# Shaping a minibinder against a Listeria cyclic nucleotide-binding protein

The starting design is a 92-residue, three-helix minibinder. Its third helix lies along a largely hydrophobic surface of the target, a cyclic nucleotide-binding domain-containing protein from Listeria booriae.

Target sequence: MKTKEDLFDNQIFQEYLFNPLTNPVKSEVRTFLSGECITEDDELYIIINGKIAEQQNSKDIRYYEQGDFVGIDRLVYYKPDPKVCIADGDTTVYVIKKIDVMHKLESETVGIQLAIKILGQHIHVLQNKLTKD

Starting design: GKSEEAKAAARASFERLIERKEEEEEAFKKSGKSSFPAKKFLQAFIDDVLEREKKFKAFVSDGDDDNDEILLQFIKFLFFAFLQLLLSFPPQ

Computed backbone of the complex, before any changes:
């Protein structure tokens, strides 16, 4: 269980990434009602508020909370394992679509494309390690 | 401690990134060019991120859960900033 302030609780981070005057990029925000099944398999979610339960099989459930990236494996691995995600309480997320990221990366150097995959895979491994249990 | 130094480094990286973005946007407006040179800016950003990650990993020890959490927050911050930058530029 994490006992430290996460990324979205950091006041400096919130000022620079959520303040429209200092960060002009607008991300789609989406709300899921408690118990709602999250069926999109080509999106990355970043939890602003609430929780998401990710079920890989009937016995393995992983819980994500504020600041966690859900579905990052869909963005950075070739064949991610299928998973079922359900909102655990009313949940609000940023939505980043894989197709939008891939469209922008098509014209970038191999180094840039590799860097996003390396960083995303690193997040996936560490986050899964830390959310186990 | 290491946790506070790691958070300060992440903030400094983000603040410098924002300054560079603002500087390049201002120079672009003065240049009269029809499109922002997103590839050059993104490449410079990625080079900076990779160099900072290497230095940050040398600063924190591997395998400690507290250090892993600090590293995760640092990488999440940079990755999210990178995605915001990538998606903010029009296709070239």
């Amino acid at each position: 269980m994490k006992t430290k302030e996460d990324l979205f609780d950091n006041q400096i981070f919130q000022e620079y990434l959520f303040n429209p005057l200092t960060n002009p990029v607008k991300s789609e925000v989406r709300t899921f009602l408690s118990g709602e099944c999250i069926t999109e398999d080509d999106e990355l979610y970043i939890i602003i508020n609430g929780k998401i339960a990710e079920q890989q099989n009937s016995k393995d459930i992983r819980y994500y909370e504020q600041g966690d990236f859900v579905g990052i494996d869909r963005l950075v691995y070739y064949k991610p394992d299928p998973k079922v995600c359900i909102a655990d309480g009313d949940t609000t997320v940023y939505v980043i679509k894989k197709i939008d990221v891939m469209h922008k990366l098509e014209s970038e150097t191999v180094g840039i494309q590799l860097a996003i995959k390396i960083l995303g895979q690193h997040i996936h491994v560490l986050q899964n390690k830390l959310t186990k249990d | 401690g290491k946790s506070e130094e790691a958070k300060a480094a992440a903030r400094a990286s983000f603040e410098r990134l924002i300054e560079r973005k603002e500087e390049e946007e201002e120079a672009f407006k003065k240049s009269g060019k029809s499109s922002f040179p997103a590839k050059k800016f993104l490449q410079a950003f990625i080079d900076d991120v990779l160099e900072r990650e290497k230095k940050f990993k040398a600063f924190v020890s591997d395998g400690d859960d507290d250090n892993d959490e600090i590293l995760l927050q640092f990488i999440k911050f940079l990755f999210f900033a990178f995605l915001q930058l990538l998606l903010s530029f029009p296709p070239q």

On helix 3, binder Ile75, Phe79 and Leu83 cover a patch that includes target Val101, Ile116, Leu119 and Ile123, while binder Lys76 forms a salt bridge with target Asp68. Helix 1 rests against target Ile12 and Tyr16, and helix 2 hydrogen-bonds to target Thr109 and His122.

All structures and changes in binding described here are predictions, not measurements. Each design changes binder residues in the best design so far, called the reference, and is compared with it.

## 1. Positions 18 and 87

Changing isoleucine 18 to alanine and leucine 87 to lysine sends computed binding down. In the reference, binder Leu87 lies against target Asp100 and Val101, while binder Ile18 only grazes the target. The variant cannot be placed reliably. Lysine could pair with the aspartate but may cover the valine poorly, and the alanine may also contribute.

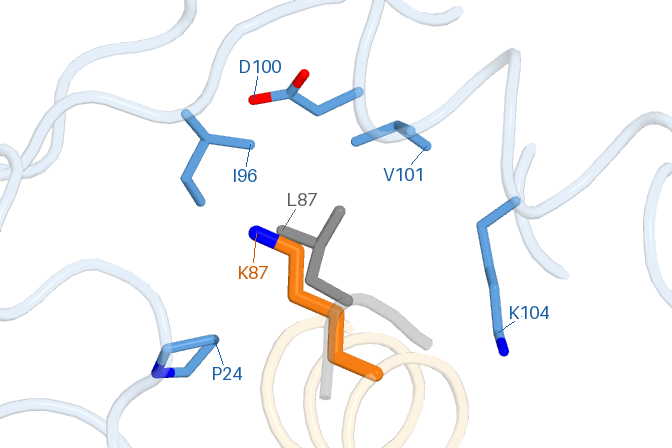
Leucine 87 to lysine, with the old side chain gray, the new one orange, and target residues including Asp100, Val101 and Lys104 blue. In every panel, a dashed line is a polar contact in that particular model; the discussion ignores those that don't recur across predictions.

## 2. Positions 42, 75 and 76

With leucine 42 to isoleucine, isoleucine 75 to valine and lysine 76 to glutamine, computed binding goes down. Binder Leu42 is peripheral in the reference, binder Ile75 meets target Leu119, His122 and Ile123, and binder Lys76 pairs with target Asp68. The changes alter branching, size and charge together, and without a dependable structure the cause stays open.

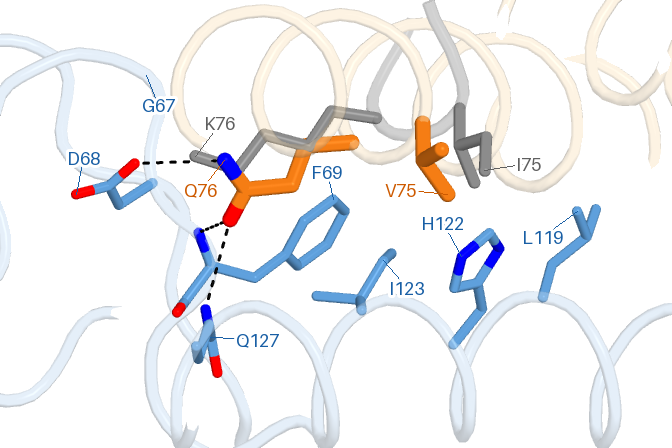
Lysine 76 to glutamine and isoleucine 75 to valine, near target Asp68, Leu119 and Ile123.

## 3. Positions 42, 43 and 56

This design combines leucine 42 to isoleucine, glutamine 43 to glutamate and phenylalanine 56 to isoleucine. Computed binding goes down, and the placement is uncertain. In the reference, binder Gln43 hydrogen-bonds to target Thr109, while binder Phe56 has no lasting target contact. Isoleucine branches close to the backbone, so the new isoleucines may disturb helix 2 itself.

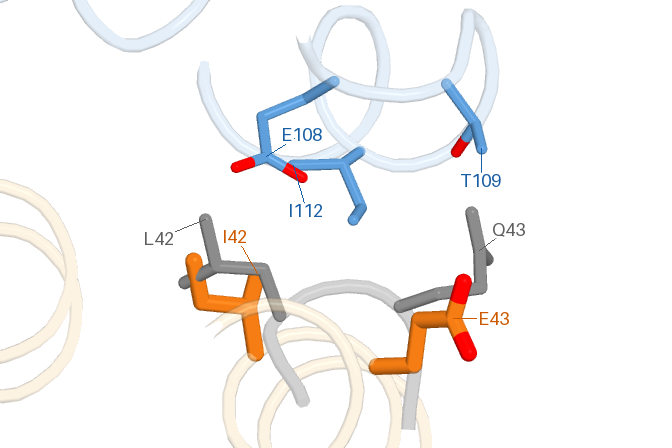
Glutamine 43 to glutamate and leucine 42 to isoleucine, beside target Glu108, Thr109 and Ile112.

## 4. Positions 11, 57 and 83

Arginine 11 to lysine, lysine 57 to arginine and leucine 83 to glutamate take computed binding sharply down. The first two preserve charge beside target Ile12 and His122. Binder Leu83, however, contacts target Val101 and Ile116, which offer a carboxylate no partner. Burying that charge is the likeliest problem, though no reliable structure confirms it.

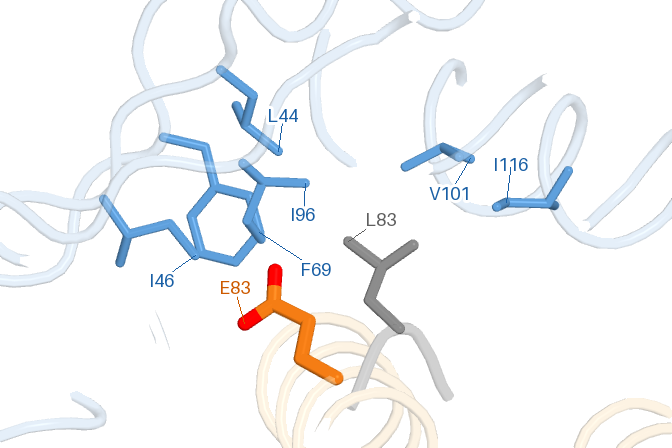
Leucine 83 to glutamate, overlaid on the reference pose near target Phe69, Val101 and Ile116.

## 5. Positions 21, 70 and 75

After lysine 21 to arginine, isoleucine 70 to valine and isoleucine 75 to glutamine, computed binding falls steeply. Binder Lys21 and Ile70 have little or no target contact in the reference, whereas binder Ile75 sits against target Leu119 and Ile123. The new arrangement is unresolved, but a polar amide probably suits those hydrocarbon neighbours badly.

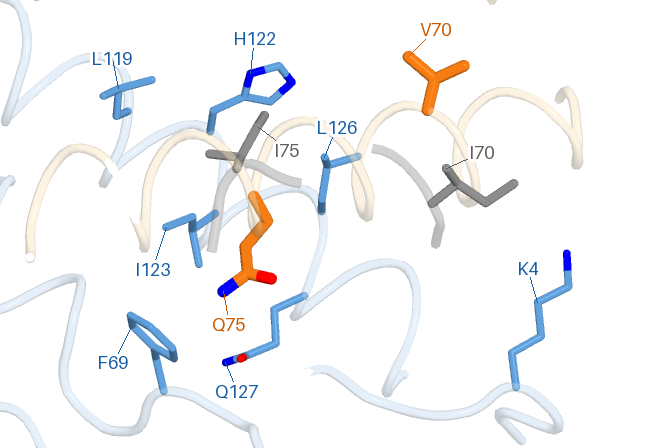
Isoleucine 75 to glutamine and isoleucine 70 to valine, overlaid on the reference pose with target Leu119, His122 and Ile123.

## 6. Positions 14, 73 and 82

The changes are phenylalanine 14 to valine, glutamine 73 to arginine and phenylalanine 82 to tryptophan, and computed binding goes far down. In the reference these positions touch target Tyr16, Leu7, and the Ile112 and Ile116 pair, respectively. Lost aromatic contact, charge beside a leucine or an oversized ring could each contribute; the model is too uncertain to distinguish them.

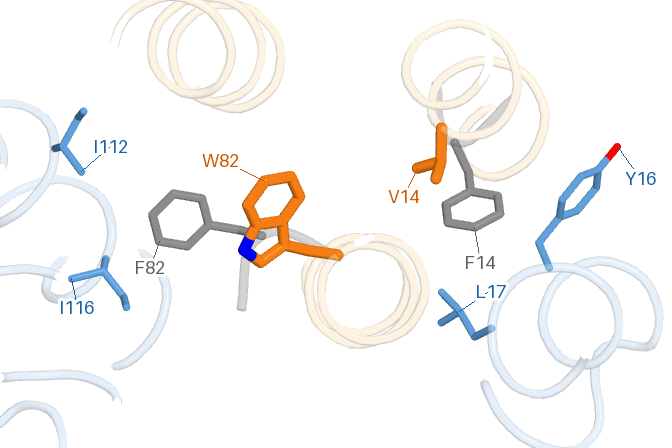
Phenylalanine 82 to tryptophan and phenylalanine 14 to valine, overlaid on the reference pose with target Tyr16, Ile112 and Ile116.

## 7. Positions 53, 76 and 91

Glutamate 53 to asparagine, lysine 76 to methionine and proline 91 to glutamine lower computed binding greatly. No trustworthy pose emerges. Methionine cannot reproduce the polar bonds from binder Lys76 to target Gly67, Asp68 and Gln127, which may leave those groups unsatisfied. Shortening binder Glu53 may also break its hydrogen bond to target His122.

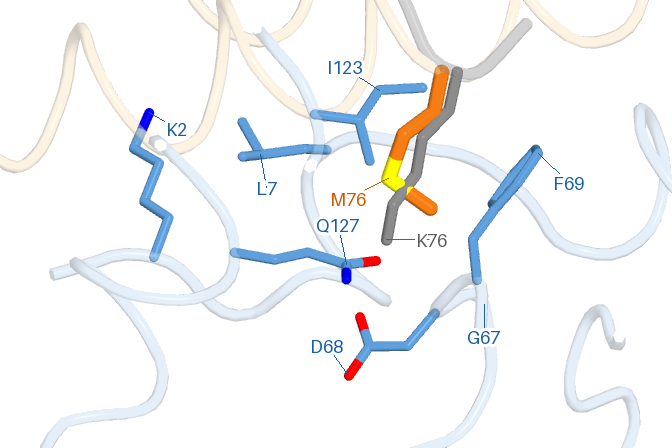
Lysine 76 to methionine, with target Gly67, Asp68 and Gln127.

## 8. Positions 43, 52 and 76

With glutamine 43 to glutamate, arginine 52 to glutamate and lysine 76 to glutamine, computed binding goes up, and this design replaces the start as the reference. Binder Gln76 gives up the salt bridge but hydrogen-bonds to target Asp68, Gln127 and the Phe69 backbone. An amide both donates and accepts hydrogen bonds, which may suit this site. Binder Glu43 keeps the bond to target Thr109, and binder Glu52 makes no steady contact.

Designs 2 and 3 each contain one of these changes, so context matters. Both also carry binder Ile42, a possible but unproven liability.

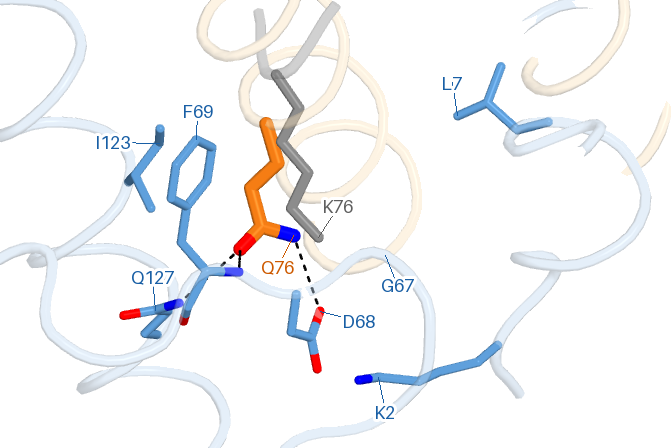
Lysine 76 to glutamine, with target Asp68, Phe69 and Gln127.

## 9. Positions 74, 76 and 79

Changing phenylalanine 74 to isoleucine, glutamine 76 to leucine and phenylalanine 79 to tryptophan drives computed binding far down. Leucine cannot make the hydrogen bonds of binder Gln76. Binder Phe79 is already surrounded by target Phe69, Ile72, Leu75, Ile116, Leu119 and Ile123, so tryptophan may not fit. Both explanations are inferences, since the variant has no settled placement.

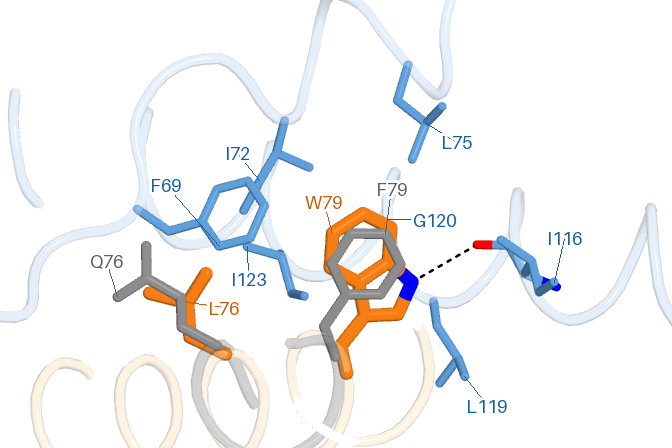
Phenylalanine 79 to tryptophan and glutamine 76 to leucine, with target Phe69, Ile116 and Ile123.

## 10. Positions 75 and 77

Isoleucine 75 to valine and phenylalanine 77 to methionine raise computed binding, and both are carried forward. Binder Val75 retains contact with target Ile123. Binder Met77 touches target Phe13, where the ring also reached Phe8. Elsewhere, binder Gln84, Ser88 and Gln92 gain contacts, so the smaller hydrophobic side chains may let helix 3 settle differently.

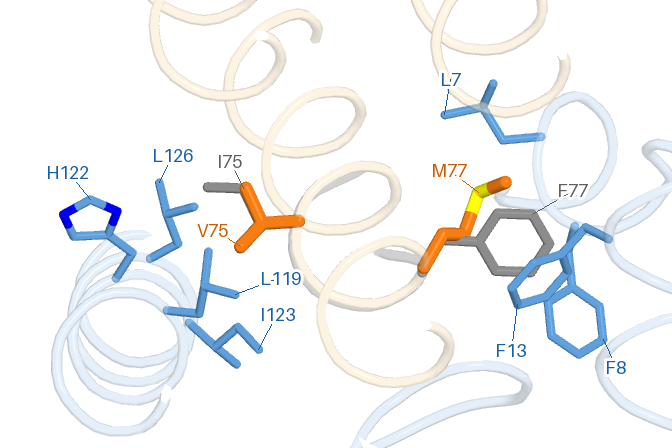
Phenylalanine 77 to methionine and isoleucine 75 to valine, with target Phe8, Phe13 and Ile123.

## 11. Positions 70 and 77

When isoleucine 70 to phenylalanine joins methionine 77 to phenylalanine, computed binding goes down. Binder Phe70 now rests on target Leu7, and binder Phe77 reaches target Phe8 and Leu17 as well as Phe13, while binder Ser88 loses target Pro24. The local contacts do not explain the decline: touching more of the target need not mean fitting better.

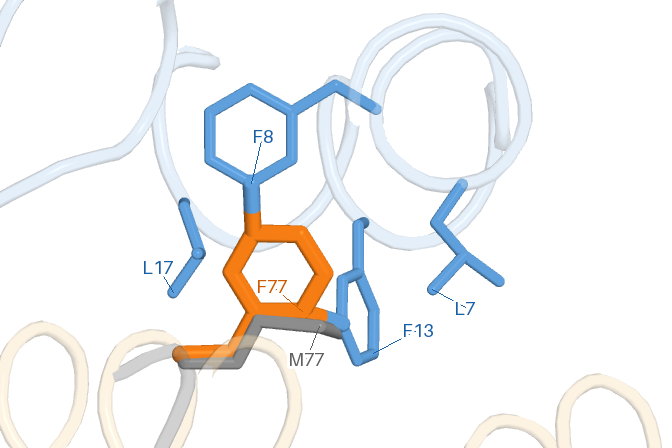
Methionine 77 to phenylalanine, with target Phe8, Phe13 and Leu17.

## 12. Positions 21, 76 and 77

Lysine 21 to leucine, glutamine 76 to lysine and methionine 77 to phenylalanine bring computed binding down. The binder shifts, and its residue 21 moves from target Tyr16 to Gly111 and Ile112. Binder Lys76 regains the salt bridge with target Asp68 but lacks the bonds to target Gln127 and Phe69. Binder Phe77 meets target Ile12 instead of Phe13. The restored charge pair apparently does not offset this rearrangement.

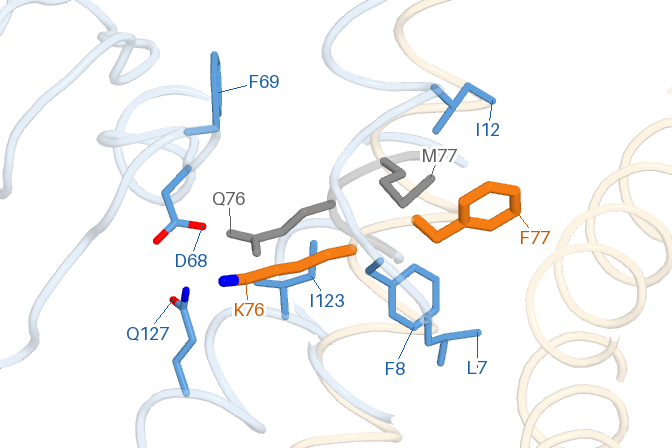
Glutamine 76 to lysine and methionine 77 to phenylalanine, with target Ile12, Asp68 and Gln127.

## 13. Positions 15, 39 and 53

This design makes three changes: glutamate 15 to alanine, lysine 39 to serine and glutamate 53 to arginine. Computed binding goes up, making it the reference. Binder Arg53 keeps the hydrogen bond to target His122 and also lies against it. Binder Ser39 hydrogen-bonds to target Glu108, which the lysine only brushed, while binder Ala15 largely withdraws from target Ile12. Either new helix 2 contact could contribute.

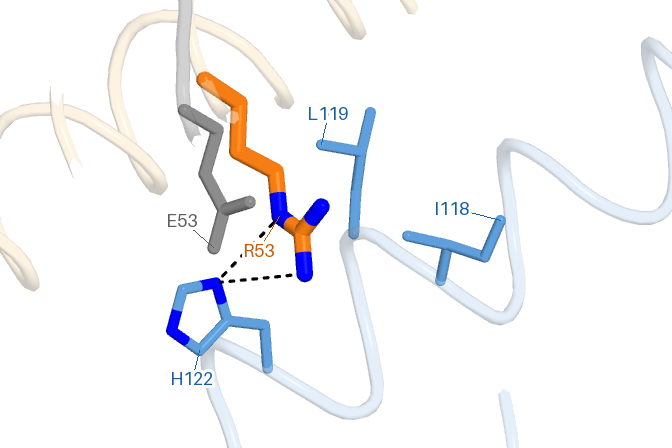
Glutamate 53 to arginine, with target Ile118, Leu119 and His122.

## 14. Positions 18, 53 and 79

With isoleucine 18 to glutamine, arginine 53 to tyrosine and phenylalanine 79 to leucine, computed binding goes up, and all three enter the reference. Binder Tyr53 preserves the interactions with target His122 and adds Leu119, plausibly because it offers both a ring and a hydroxyl. Binder residue 18 trades target Tyr16 for Leu21 and Thr22. Binder Leu79 keeps target Phe69, Ile116, Leu119 and Ile123 but loses Ile72, Leu75 and Gly120; it may be helpful or merely tolerated.

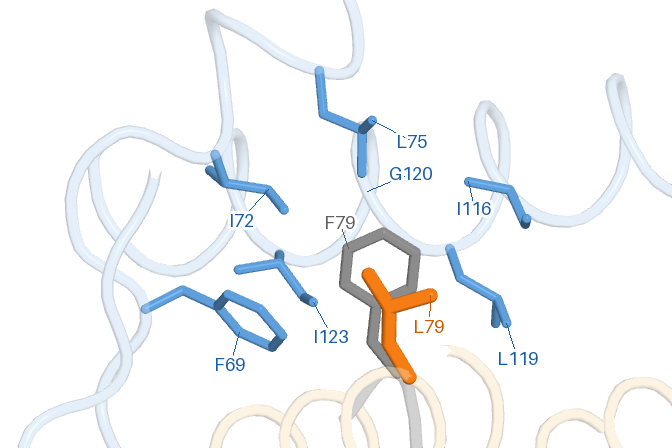
Phenylalanine 79 to leucine, with target Phe69, Ile116, Leu119 and Ile123.

## 15. Positions 14, 66 and 88

Phenylalanine 14 to asparagine, aspartate 66 to serine and serine 88 to valine send computed binding steeply down. Binder residue 14 loses its packing against target Tyr16, and binder residue 66 its salt bridge with target Lys2. The pose moves, and binder Val88 only skims the surface, losing the serine's contact with target Lys26. Together these outer contacts may hold the binder in register.

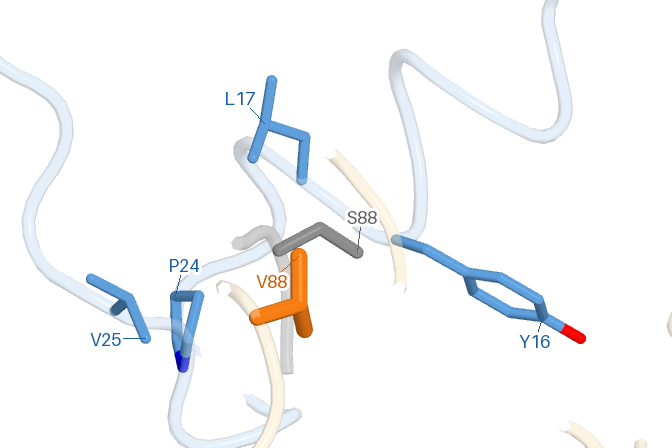
Serine 88 to valine, with the old binder overlaid on the new pose near target Tyr16, Leu17 and Pro24.

## 16. Positions 11 and 17

After arginine 11 to lysine and leucine 17 to isoleucine, computed binding goes down. Binder Arg11 forms a salt bridge with target Asp9 and touches Ile12, whereas the lysine meets only target Asn10. Binder residue 17 loses a faint contact with target Leu21. Arginine's reach and broad guanidinium group may matter beyond charge alone.

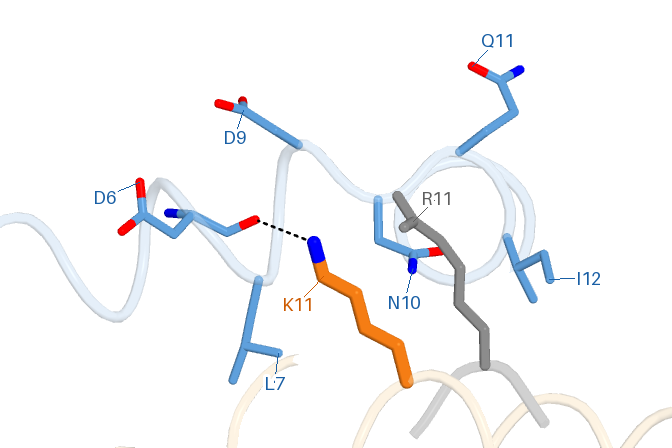
Arginine 11 to lysine, with target Asp9, Asn10 and Ile12.

## 17. Positions 7, 71 and 89

Lysine 7 to asparagine, leucine 71 to lysine and phenylalanine 89 to asparagine take computed binding far down. Binder residue 7 remains marginal, and binder Asn89 keeps the backbone hydrogen bond to target Lys104. The clearest local loss is at binder Lys71, which scarcely reaches target Leu126. Replacing that hydrophobic contact with a charge may explain part of the drop.

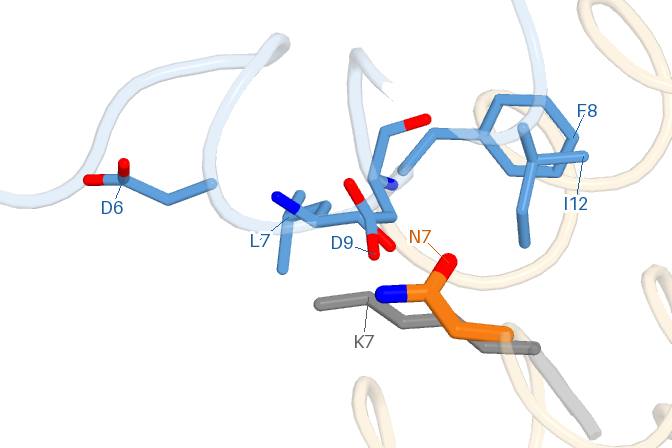
Lysine 7 to asparagine, with target Asp6, Leu7 and Ile12.

## What the target wants

The best design overall is design 14, with computed binding far above the start. It accumulates the changes from designs 8, 10, 13 and 14.

Final design: GKSEEAKAAARASFARLQERKEEEEEAFKKSGKSSFPASKFLEAFIDDVLEEYKKFKAFVSDGDDDNDEILLQFVQMLLFAFLQLLLSFPPQ

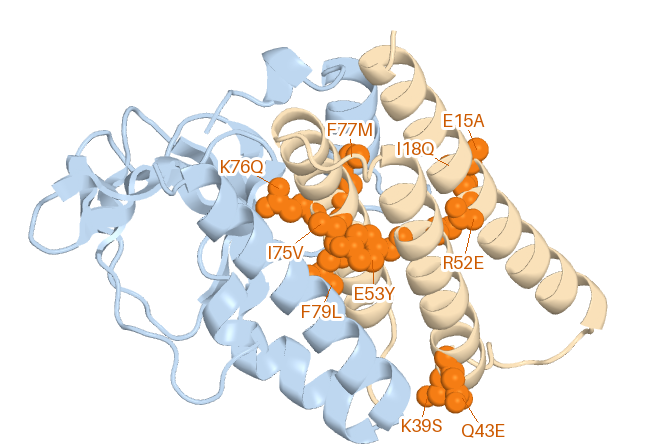
The final complex, with the target pale blue, the binder pale orange and side chains that differ from the start as orange spheres.

The predictions favor a hydrophobic face on helix 3, built from binder Leu71, Leu72, Val75, Met77, Leu79, Phe80, Phe82, Leu83, Leu86 and Leu87. Moderate size appears sufficient at binder positions 75, 77 and 79. Within that face, they favor a polar residue at position 76, with glutamine linking target Asp68, Gln127 and the Phe69 backbone.

Around this core, they favor binder Tyr53 against target Leu119 and His122, binder Phe14 against target Tyr16, and salt bridges from binder Arg11 and Asp66 to target Asp9 and Lys2, respectively.

They disfavor designs with polar or charged side chains at binder positions 71, 75, 83 or 87, tryptophan at 79 or 82, or a nonpolar residue at 76. Because every design changes several residues, each of these preferences remains an inference.